# An antibody Fv against mosquito sperm flagellar protein 1

A lone tryptophan stood out in the binding site on sperm flagellar protein 1 from Culicinae, a largely helical surface that mixed hydrophobic and acidic side chains.

Target sequence: MPNSPYPVLSPEERDTVLQWVHKFKLSSPIKKLSRDMSDGVLVAEIVHQLFPRLVDLHNYTRGFSIARKLDNWETLNRKVFKKLELGLTPEVIHAIASGQPGAVDVVLLEILMRVDTAAERP

Starting antibody Fv: VH: EVQLVQSGAEVKKPGESLKISCKGSGYSSTSLILGWVRQMPGKGLEWMGMIFTYINEAYYSEKFKVQVTISADKSISTAYLQWSSLKASDTAMYYCARLSYDGGNALSYWGQGTLVTVSS VL: DIVMTQTPLSLSVTPGQPASISCRSSQSVMDILGKSYLHWYLQKPGQSPQLLIYEASNRYSGVPDRFSGSGSGTDFTLKISRVEAEDVGVYYCMQNQFIKHTFGQGTKVEIK

Computed backbone of the complex, before any changes:
Amino acid sequence: MPNSPYPVLSPEERDTVLQWVHKFKLSSPIKKLSRDMSDGVLVAEIVHQLFPRLVDLHNYTRGFSIARKLDNWETLNRKVFKKLELGLTPEVIHAIASGQPGAVDVVLLEILMRVDTAAERP
Amino acid sequence: EVQLVQSGAEVKKPGESLKISCKGSGYSSTSLILGWVRQMPGKGLEWMGMIFTYINEAYYSEKFKVQVTISADKSISTAYLQWSSLKASDTAMYYCARLSYDGGNALSYWGQGTLVTVSS
Amino acid sequence: DIVMTQTPLSLSVTPGQPASISCRSSQSVMDILGKSYLHWYLQKPGQSPQLLIYEASNRYSGVPDRFSGSGSGTDFTLKISRVEAEDVGVYYCMQNQFIKHTFGQGTKVEIK
């Protein structure tokens, strides 16, 4: 287990992330994070509410194809994650877009952690 | 500059309640992630949990989950650690600490510590 | 839970000589983002802990360059190239891969 390519959050850590996610108004309900967030649109909505200047929602289109999902995540990476000093690798983007269980959960946690510390400026 | 100032030392008897505080200052953040660390006499550091003030939610180490309550008052940038019924084994130094932007989200700012002594 | 194991637990060093402290985690502290969430702290006698190294190898602001960290995954090392009197204290490694933080047992460093 220590050598798993994608360690996952514990149940309690995931619950913390879910409580955070539920603070946002989202365009569709979330039943399963890995499936429902795989196209990146709901994540774009969260980031838009946190950092409105980083996200133009017109750049993110709901879709079921892997190509559509990858395009949304690449746009998020370029316009958001790299500016938060949190660049995603192509491997991570593909794992999330493919709906790999637990992958988006880690990214959401890192956004949560960076929101608080990014507000701490000298 | 960033500072975490903790409430003063406490001498208590078993069964008494206690609430200690950690007040942050020197930054313009409207949010605060703040953790609590225990150090028993002559022992190492033990992480107890942290509070995410943005969501008003505490996350606990399993060891401490039912033993303490972590809370915060965002309006005065203060976090709290409290016991409903102290035990002699709660005798320890308690530190608050926070994550920092410039330390890779490590605990880079620490309070001075609050010594809690519980004896009959 | 992730267990952090430090060796040695105690170290007595002649001033000016190097010191090396090992920290091993029971599972990888690297997440899918490729970061190693392993940090090193020093607690000097009578003081609060202070951050030395974050994310395995980055020196925190104000930390002298005689301190260096290395490693990835599960095995990490803190090195002090030349130990000075002000370096005495207890050194801890700590992981915070996700939310839970875990400290090692500590390594006491003394001057002989």

Every structure and outcome here reflects a computer model's judgment of the interface, and none was measured in a laboratory. Numbering runs sequentially along each chain and follows no antibody scheme. Each trial was compared with the parent sequence, the best design up to that point.

## The rim and the light chain's third loop

Trial 1 put tryptophan in place of heavy Ser29 and was predicted to be harmless, though no improvement, so the parent sequence stayed. This CDR-H1 serine had rested against target Ala119, whereas the tryptophan found no lasting partner. The small contact was apparently dispensable.

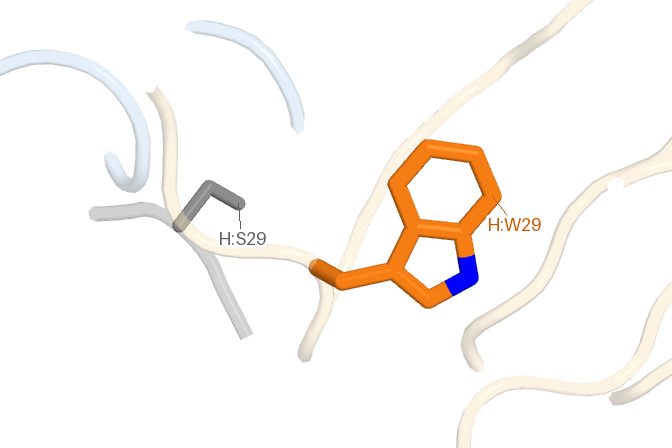
Tryptophan in place of heavy Ser29, with the old binder laid onto the new pose, the old side chain gray and the new one orange; target residues, blue in close-ups, were too distant to draw. In every panel, a dashed line is a polar contact in that particular model; a bond that most other predictions lack is treated as absent in the text.

With glycine in place of light Gln97, trial 2 was predicted to bind far worse. The glutamine, in CDR-L3, had only grazed target Pro7 and Glu110, and the mutant could not be placed with confidence. Such faint contacts did not explain the loss, but glycine may have made the loop too flexible.

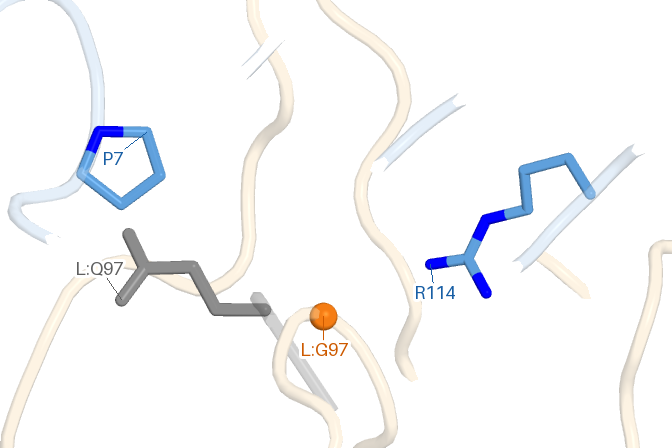
Glycine in place of light Gln97, with target Pro7 and Arg114.

Trial 3 placed proline at the neighboring light Phe98, and predicted affinity fell. The phenylalanine had covered a hydrophobic patch of target Pro7, Val8, Leu9, Val106 and Leu109, and also touched Glu13. Proline reached only Leu9 and Leu109, so its small, constrained ring probably fitted the patch poorly.

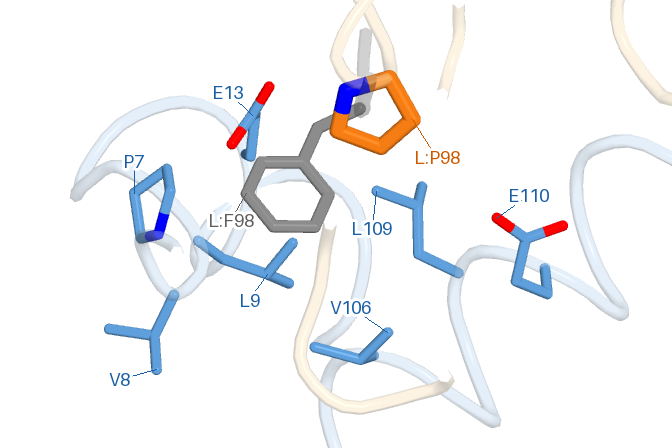
Proline in place of light Phe98, with target Pro7, Val8, Leu9, Val106 and Leu109.

## The target's tryptophan

Leucine in place of heavy Tyr54 left predicted binding about level in trial 4, and the mutation was not kept. Both side chains lay against target Trp20, which suggested that this CDR-H2 contact did not require an aromatic ring.

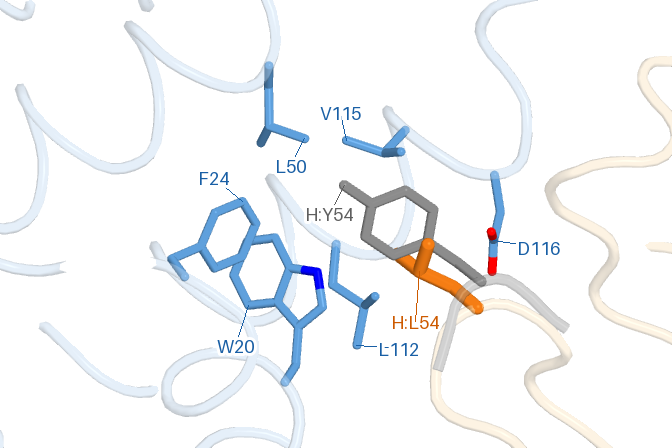
Leucine in place of heavy Tyr54, with target Trp20, Phe24, Leu112 and Val115.

## The hydrophobic patch and the C-terminal helix

Trial 5 combined glycine in place of heavy Ser31, aspartate in place of heavy Asn105 and methionine in place of light Ile99, and was computed to be strongly unfavorable. The heavy-chain mutations removed hydrogen bonds to target Asp116 and Thr117. The aspartate formed a salt bridge with target Arg114 but sat near the like charge of Glu110. The methionine kept a backbone hydrogen bond to target Glu13 while giving up Thr16 and Leu109. Any of these changes could have contributed.

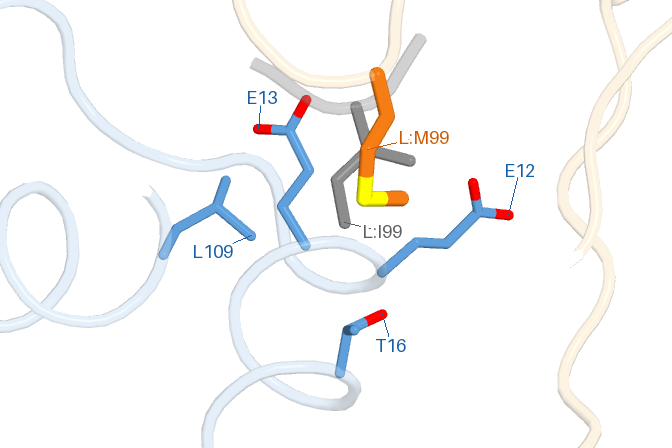
Methionine in place of light Ile99, with target Glu12, Glu13, Thr16 and Leu109.

Tyrosine in place of heavy Arg98, glutamine in place of heavy Leu99 and methionine in place of light Phe98 made trial 6 inferior by the score. In CDR-H3, the arginine's salt bridge with target Glu120 gave way to a hydrogen bond with Asp116, while the glutamine, like the leucine, only skimmed the surface. The methionine missed target Val8 and Val106. The lost charge pair and the thinner packing could not be weighed separately.

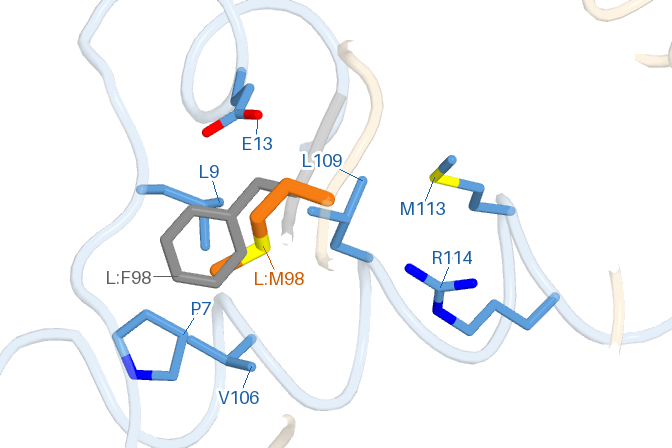
Methionine in place of light Phe98, with target Pro7, Leu9, Glu13 and Leu109.

Trial 7 put phenylalanine in place of heavy Ser29, threonine in place of heavy Asn105 and leucine in place of light Phe98. Predicted affinity hardly moved, and the parent sequence stood. The new phenylalanine made no stable contact, and the threonine lost the hydrogen bond to target Thr117. The leucine retained target Pro7, Leu9, Glu13 and Leu109, so partial coverage of the patch seemed tolerable in this combination.

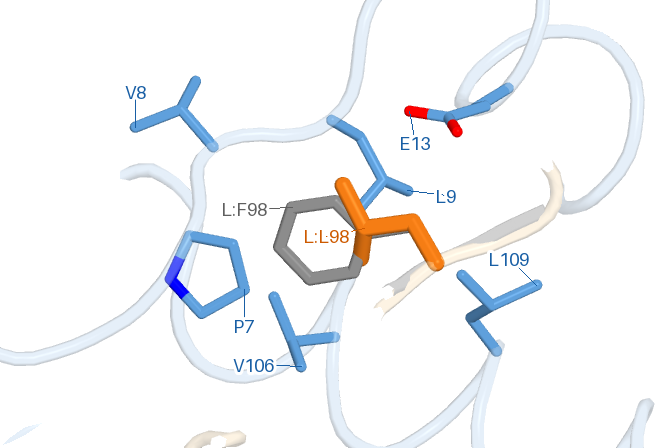
Leucine in place of light Phe98, with target Pro7, Leu9, Glu13 and Leu109.

In trial 8, tryptophan in place of light Phe98 was predicted to be harmful. It touched the same target residues as phenylalanine, so its own contacts offered no explanation. Elsewhere, heavy Asn105 lost target Thr117 and light Asp31 lost target Val106, hinting that the larger ring shifted the fit.

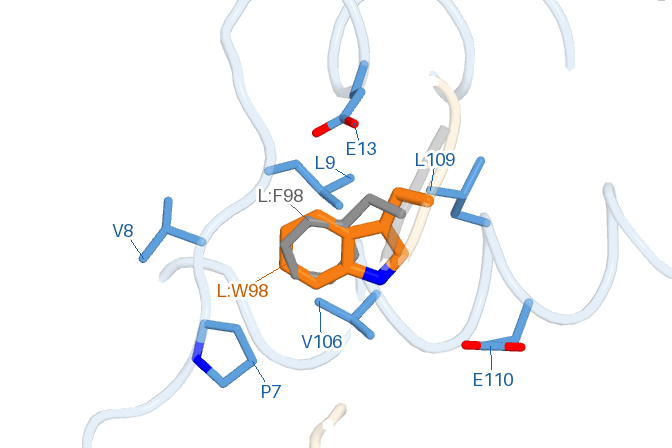
Tryptophan in place of light Phe98, with target Pro7, Val8, Leu9, Val106 and Leu109.

With arginine in place of heavy Asn105, trial 9 was predicted to bind better and became the parent sequence. The hydrogen bond to target Thr117 was exchanged for a salt bridge with Glu110 and packing against Glu110 and Met113. Arginine offers both a positive tip and a long aliphatic stem, which probably outweighed its closeness to target Arg114.

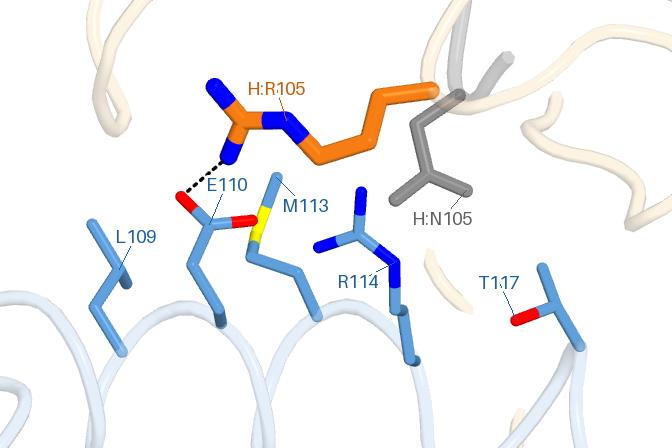
Arginine in place of heavy Asn105, with target Glu110, Met113, Arg114 and Thr117.

Trial 10 introduced tryptophan in place of heavy Arg105, isoleucine in place of light Phe98 and arginine in place of light Lys100, and predicted affinity fell steeply. The tryptophan lay against target Met113 and Arg114 but could not replace the salt bridge to Glu110. The isoleucine lost target Pro7, Val8 and Val106. Light Arg100 kept a backbone hydrogen bond to target Glu13 and added a salt bridge with Glu12, evidently too little to compensate.

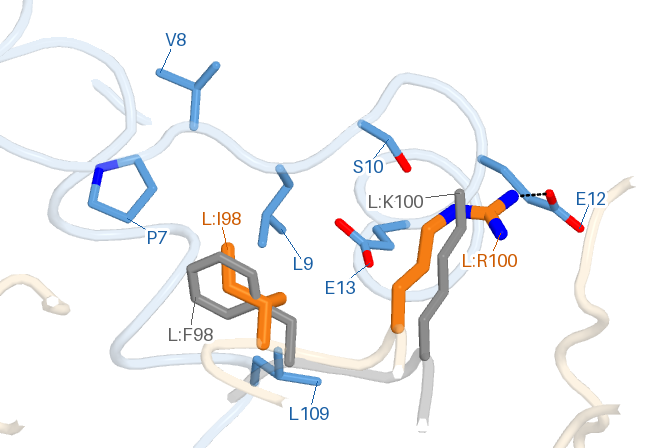
Isoleucine in place of light Phe98 and arginine in place of light Lys100, with target Leu9, Glu12, Glu13 and Leu109.

Phenylalanine in place of heavy Leu32, valine in place of heavy Ser100 and tryptophan in place of light Phe98 were together computed to be unfavorable in trial 11. Heavy position 32 still only brushed target Asp116, and valine had no hydroxyl to maintain the serine's hydrogen bond to target Glu120. The tryptophan, already unfavorable alone, now missed target Val8 and Val106.

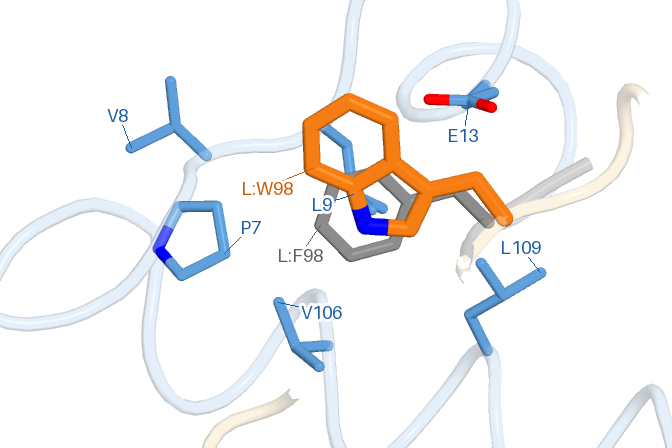
Tryptophan in place of light Phe98, with target Pro7, Val8, Leu9, Glu13, Val106 and Leu109.

Trial 12 put leucine in place of light Gln97, and predicted affinity rose, so the mutation joined heavy Arg105 in the parent sequence. Where glutamine had been at the margin of target Pro7 and Glu110, leucine settled against Pro7. A nonpolar side chain plausibly suited the proline ring and extended the hydrophobic contact beside light Phe98.

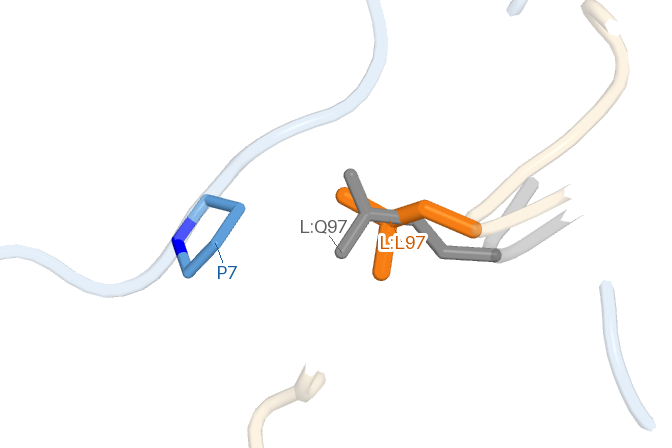
Leucine in place of light Gln97, with target Pro7.

## The aromatic contacts and their surroundings

Lysine in place of heavy Tyr54 was predicted to be harmless in trial 13, but brought no gain and was not retained. In this parent sequence the tyrosine touched target Trp20, Lys23 and Phe24, whereas the lysine lay against Val115. As with leucine, the position appeared forgiving.

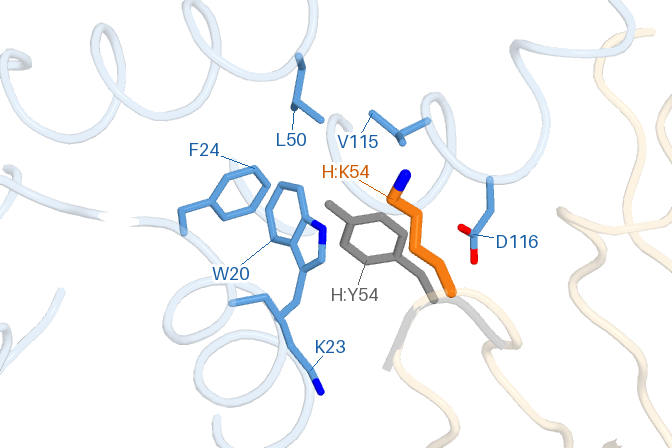
Lysine in place of heavy Tyr54, with target Trp20, Lys23, Phe24 and Val115.

Trial 14, with glutamate in place of light Phe98, was predicted to bind much worse. The position lost the whole hydrophobic patch and touched only target Glu13, another negative side chain. Lost packing and charge repulsion probably acted together.

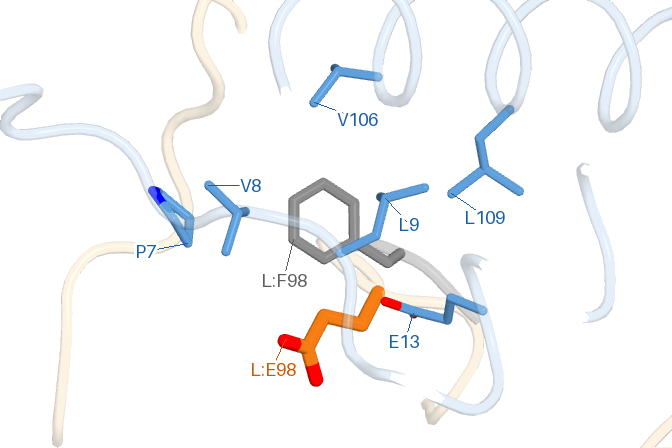
Glutamate in place of light Phe98, with target Leu9, Glu13, Val106 and Leu109.

Trial 15 combined lysine in place of heavy Glu57, glutamine in place of heavy Leu99 and arginine in place of light Tyr37. It was superior by the score, and all three entered the parent sequence. In CDR-H2, the glutamate had touched target Gln19, while the lysine formed a salt bridge with Asp15 and leaned on Thr16. The leucine had rested on target Met113, while the glutamine hydrogen-bonded to that residue's backbone and to Asp116, and touched Thr117. In CDR-L1, the arginine replaced a hydrogen bond to target Glu110 with a salt bridge.

Each mutation plausibly suited the acidic surface, but none was tested alone, and the same glutamine had been part of the unfavorable trial 6.

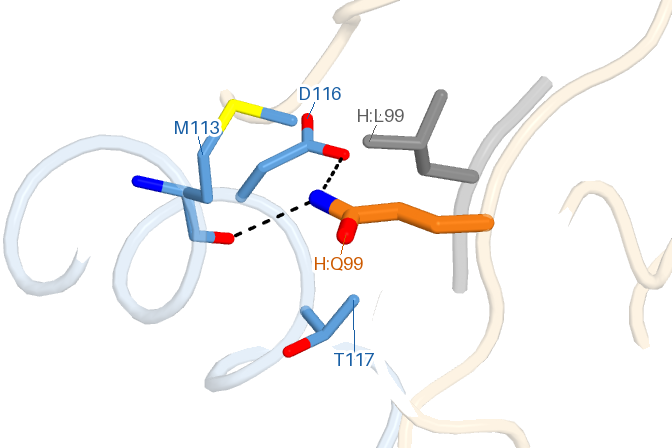
Glutamine in place of heavy Leu99, with target Met113, Asp116 and Thr117.

In trial 16, arginine in place of heavy Phe52 was predicted to be harmful. It gained a salt bridge with target Asp116 but surrendered the ring's packing against Thr16 and Leu112. Heavy Leu32 and Ile33 also lost their backbone hydrogen bonds to target Asp116, so the arginine may have competed for an acid that was already well paired.

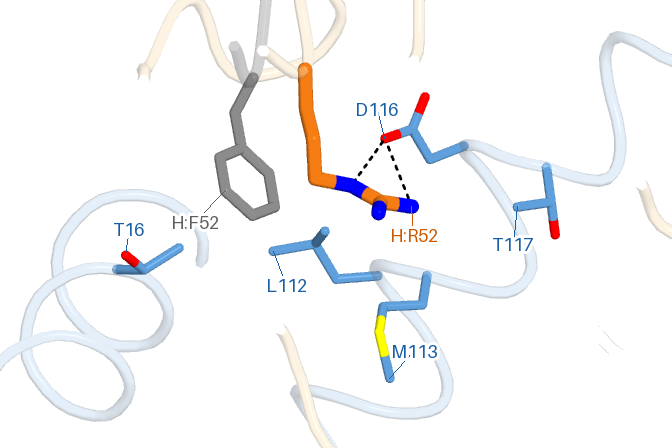
Arginine in place of heavy Phe52, with target Thr16, Leu112 and Asp116.

## The whole interface

The best design came from trial 15 and was predicted to bind far better than the starting Fv. It carried heavy Lys57, Gln99 and Arg105, together with light Arg37 and Leu97, and its interface was modelled with confidence.

Final sequence: VH: EVQLVQSGAEVKKPGESLKISCKGSGYSSTSLILGWVRQMPGKGLEWMGMIFTYINKAYYSEKFKVQVTISADKSISTAYLQWSSLKASDTAMYYCARQSYDGGRALSYWGQGTLVTVSS VL: DIVMTQTPLSLSVTPGQPASISCRSSQSVMDILGKSRLHWYLQKPGQSPQLLIYEASNRYSGVPDRFSGSGSGTDFTLKISRVEAEDVGVYYCMQNLFIKHTFGQGTKVEIK

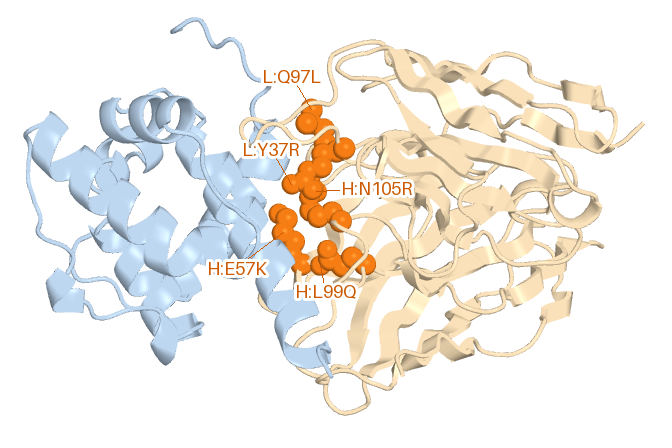
The final complex, with the target pale blue, the binder pale orange and the side chains that differ from the start as orange spheres.

The predictions favored hydrophobic side chains of the right size over target Pro7, Val8, Leu9, Val106 and Leu109. Phenylalanine at light 98 was never bettered, and it was flanked by leucine at light 97 and isoleucine at light 99. Phenylalanine at heavy 52 covered target Thr16 and Leu112.

Around this packing, they favored positive charges and hydrogen-bond donors facing the target's acids. The clearest case was arginine at heavy 105, opposite target Glu110. Heavy Lys57, heavy Gln99 and light Arg37 were supported as a group, while heavy Ser31 held target Asp116 and heavy Arg98 paired with target Asp116 and Glu120. Heavy positions 29 and 54 tolerated the replacements tried.

The predictions argued against glycine at light 97, against proline, tryptophan and especially glutamate at light 98, and against trading the ring at heavy 52 for arginine, even with a salt bridge in return.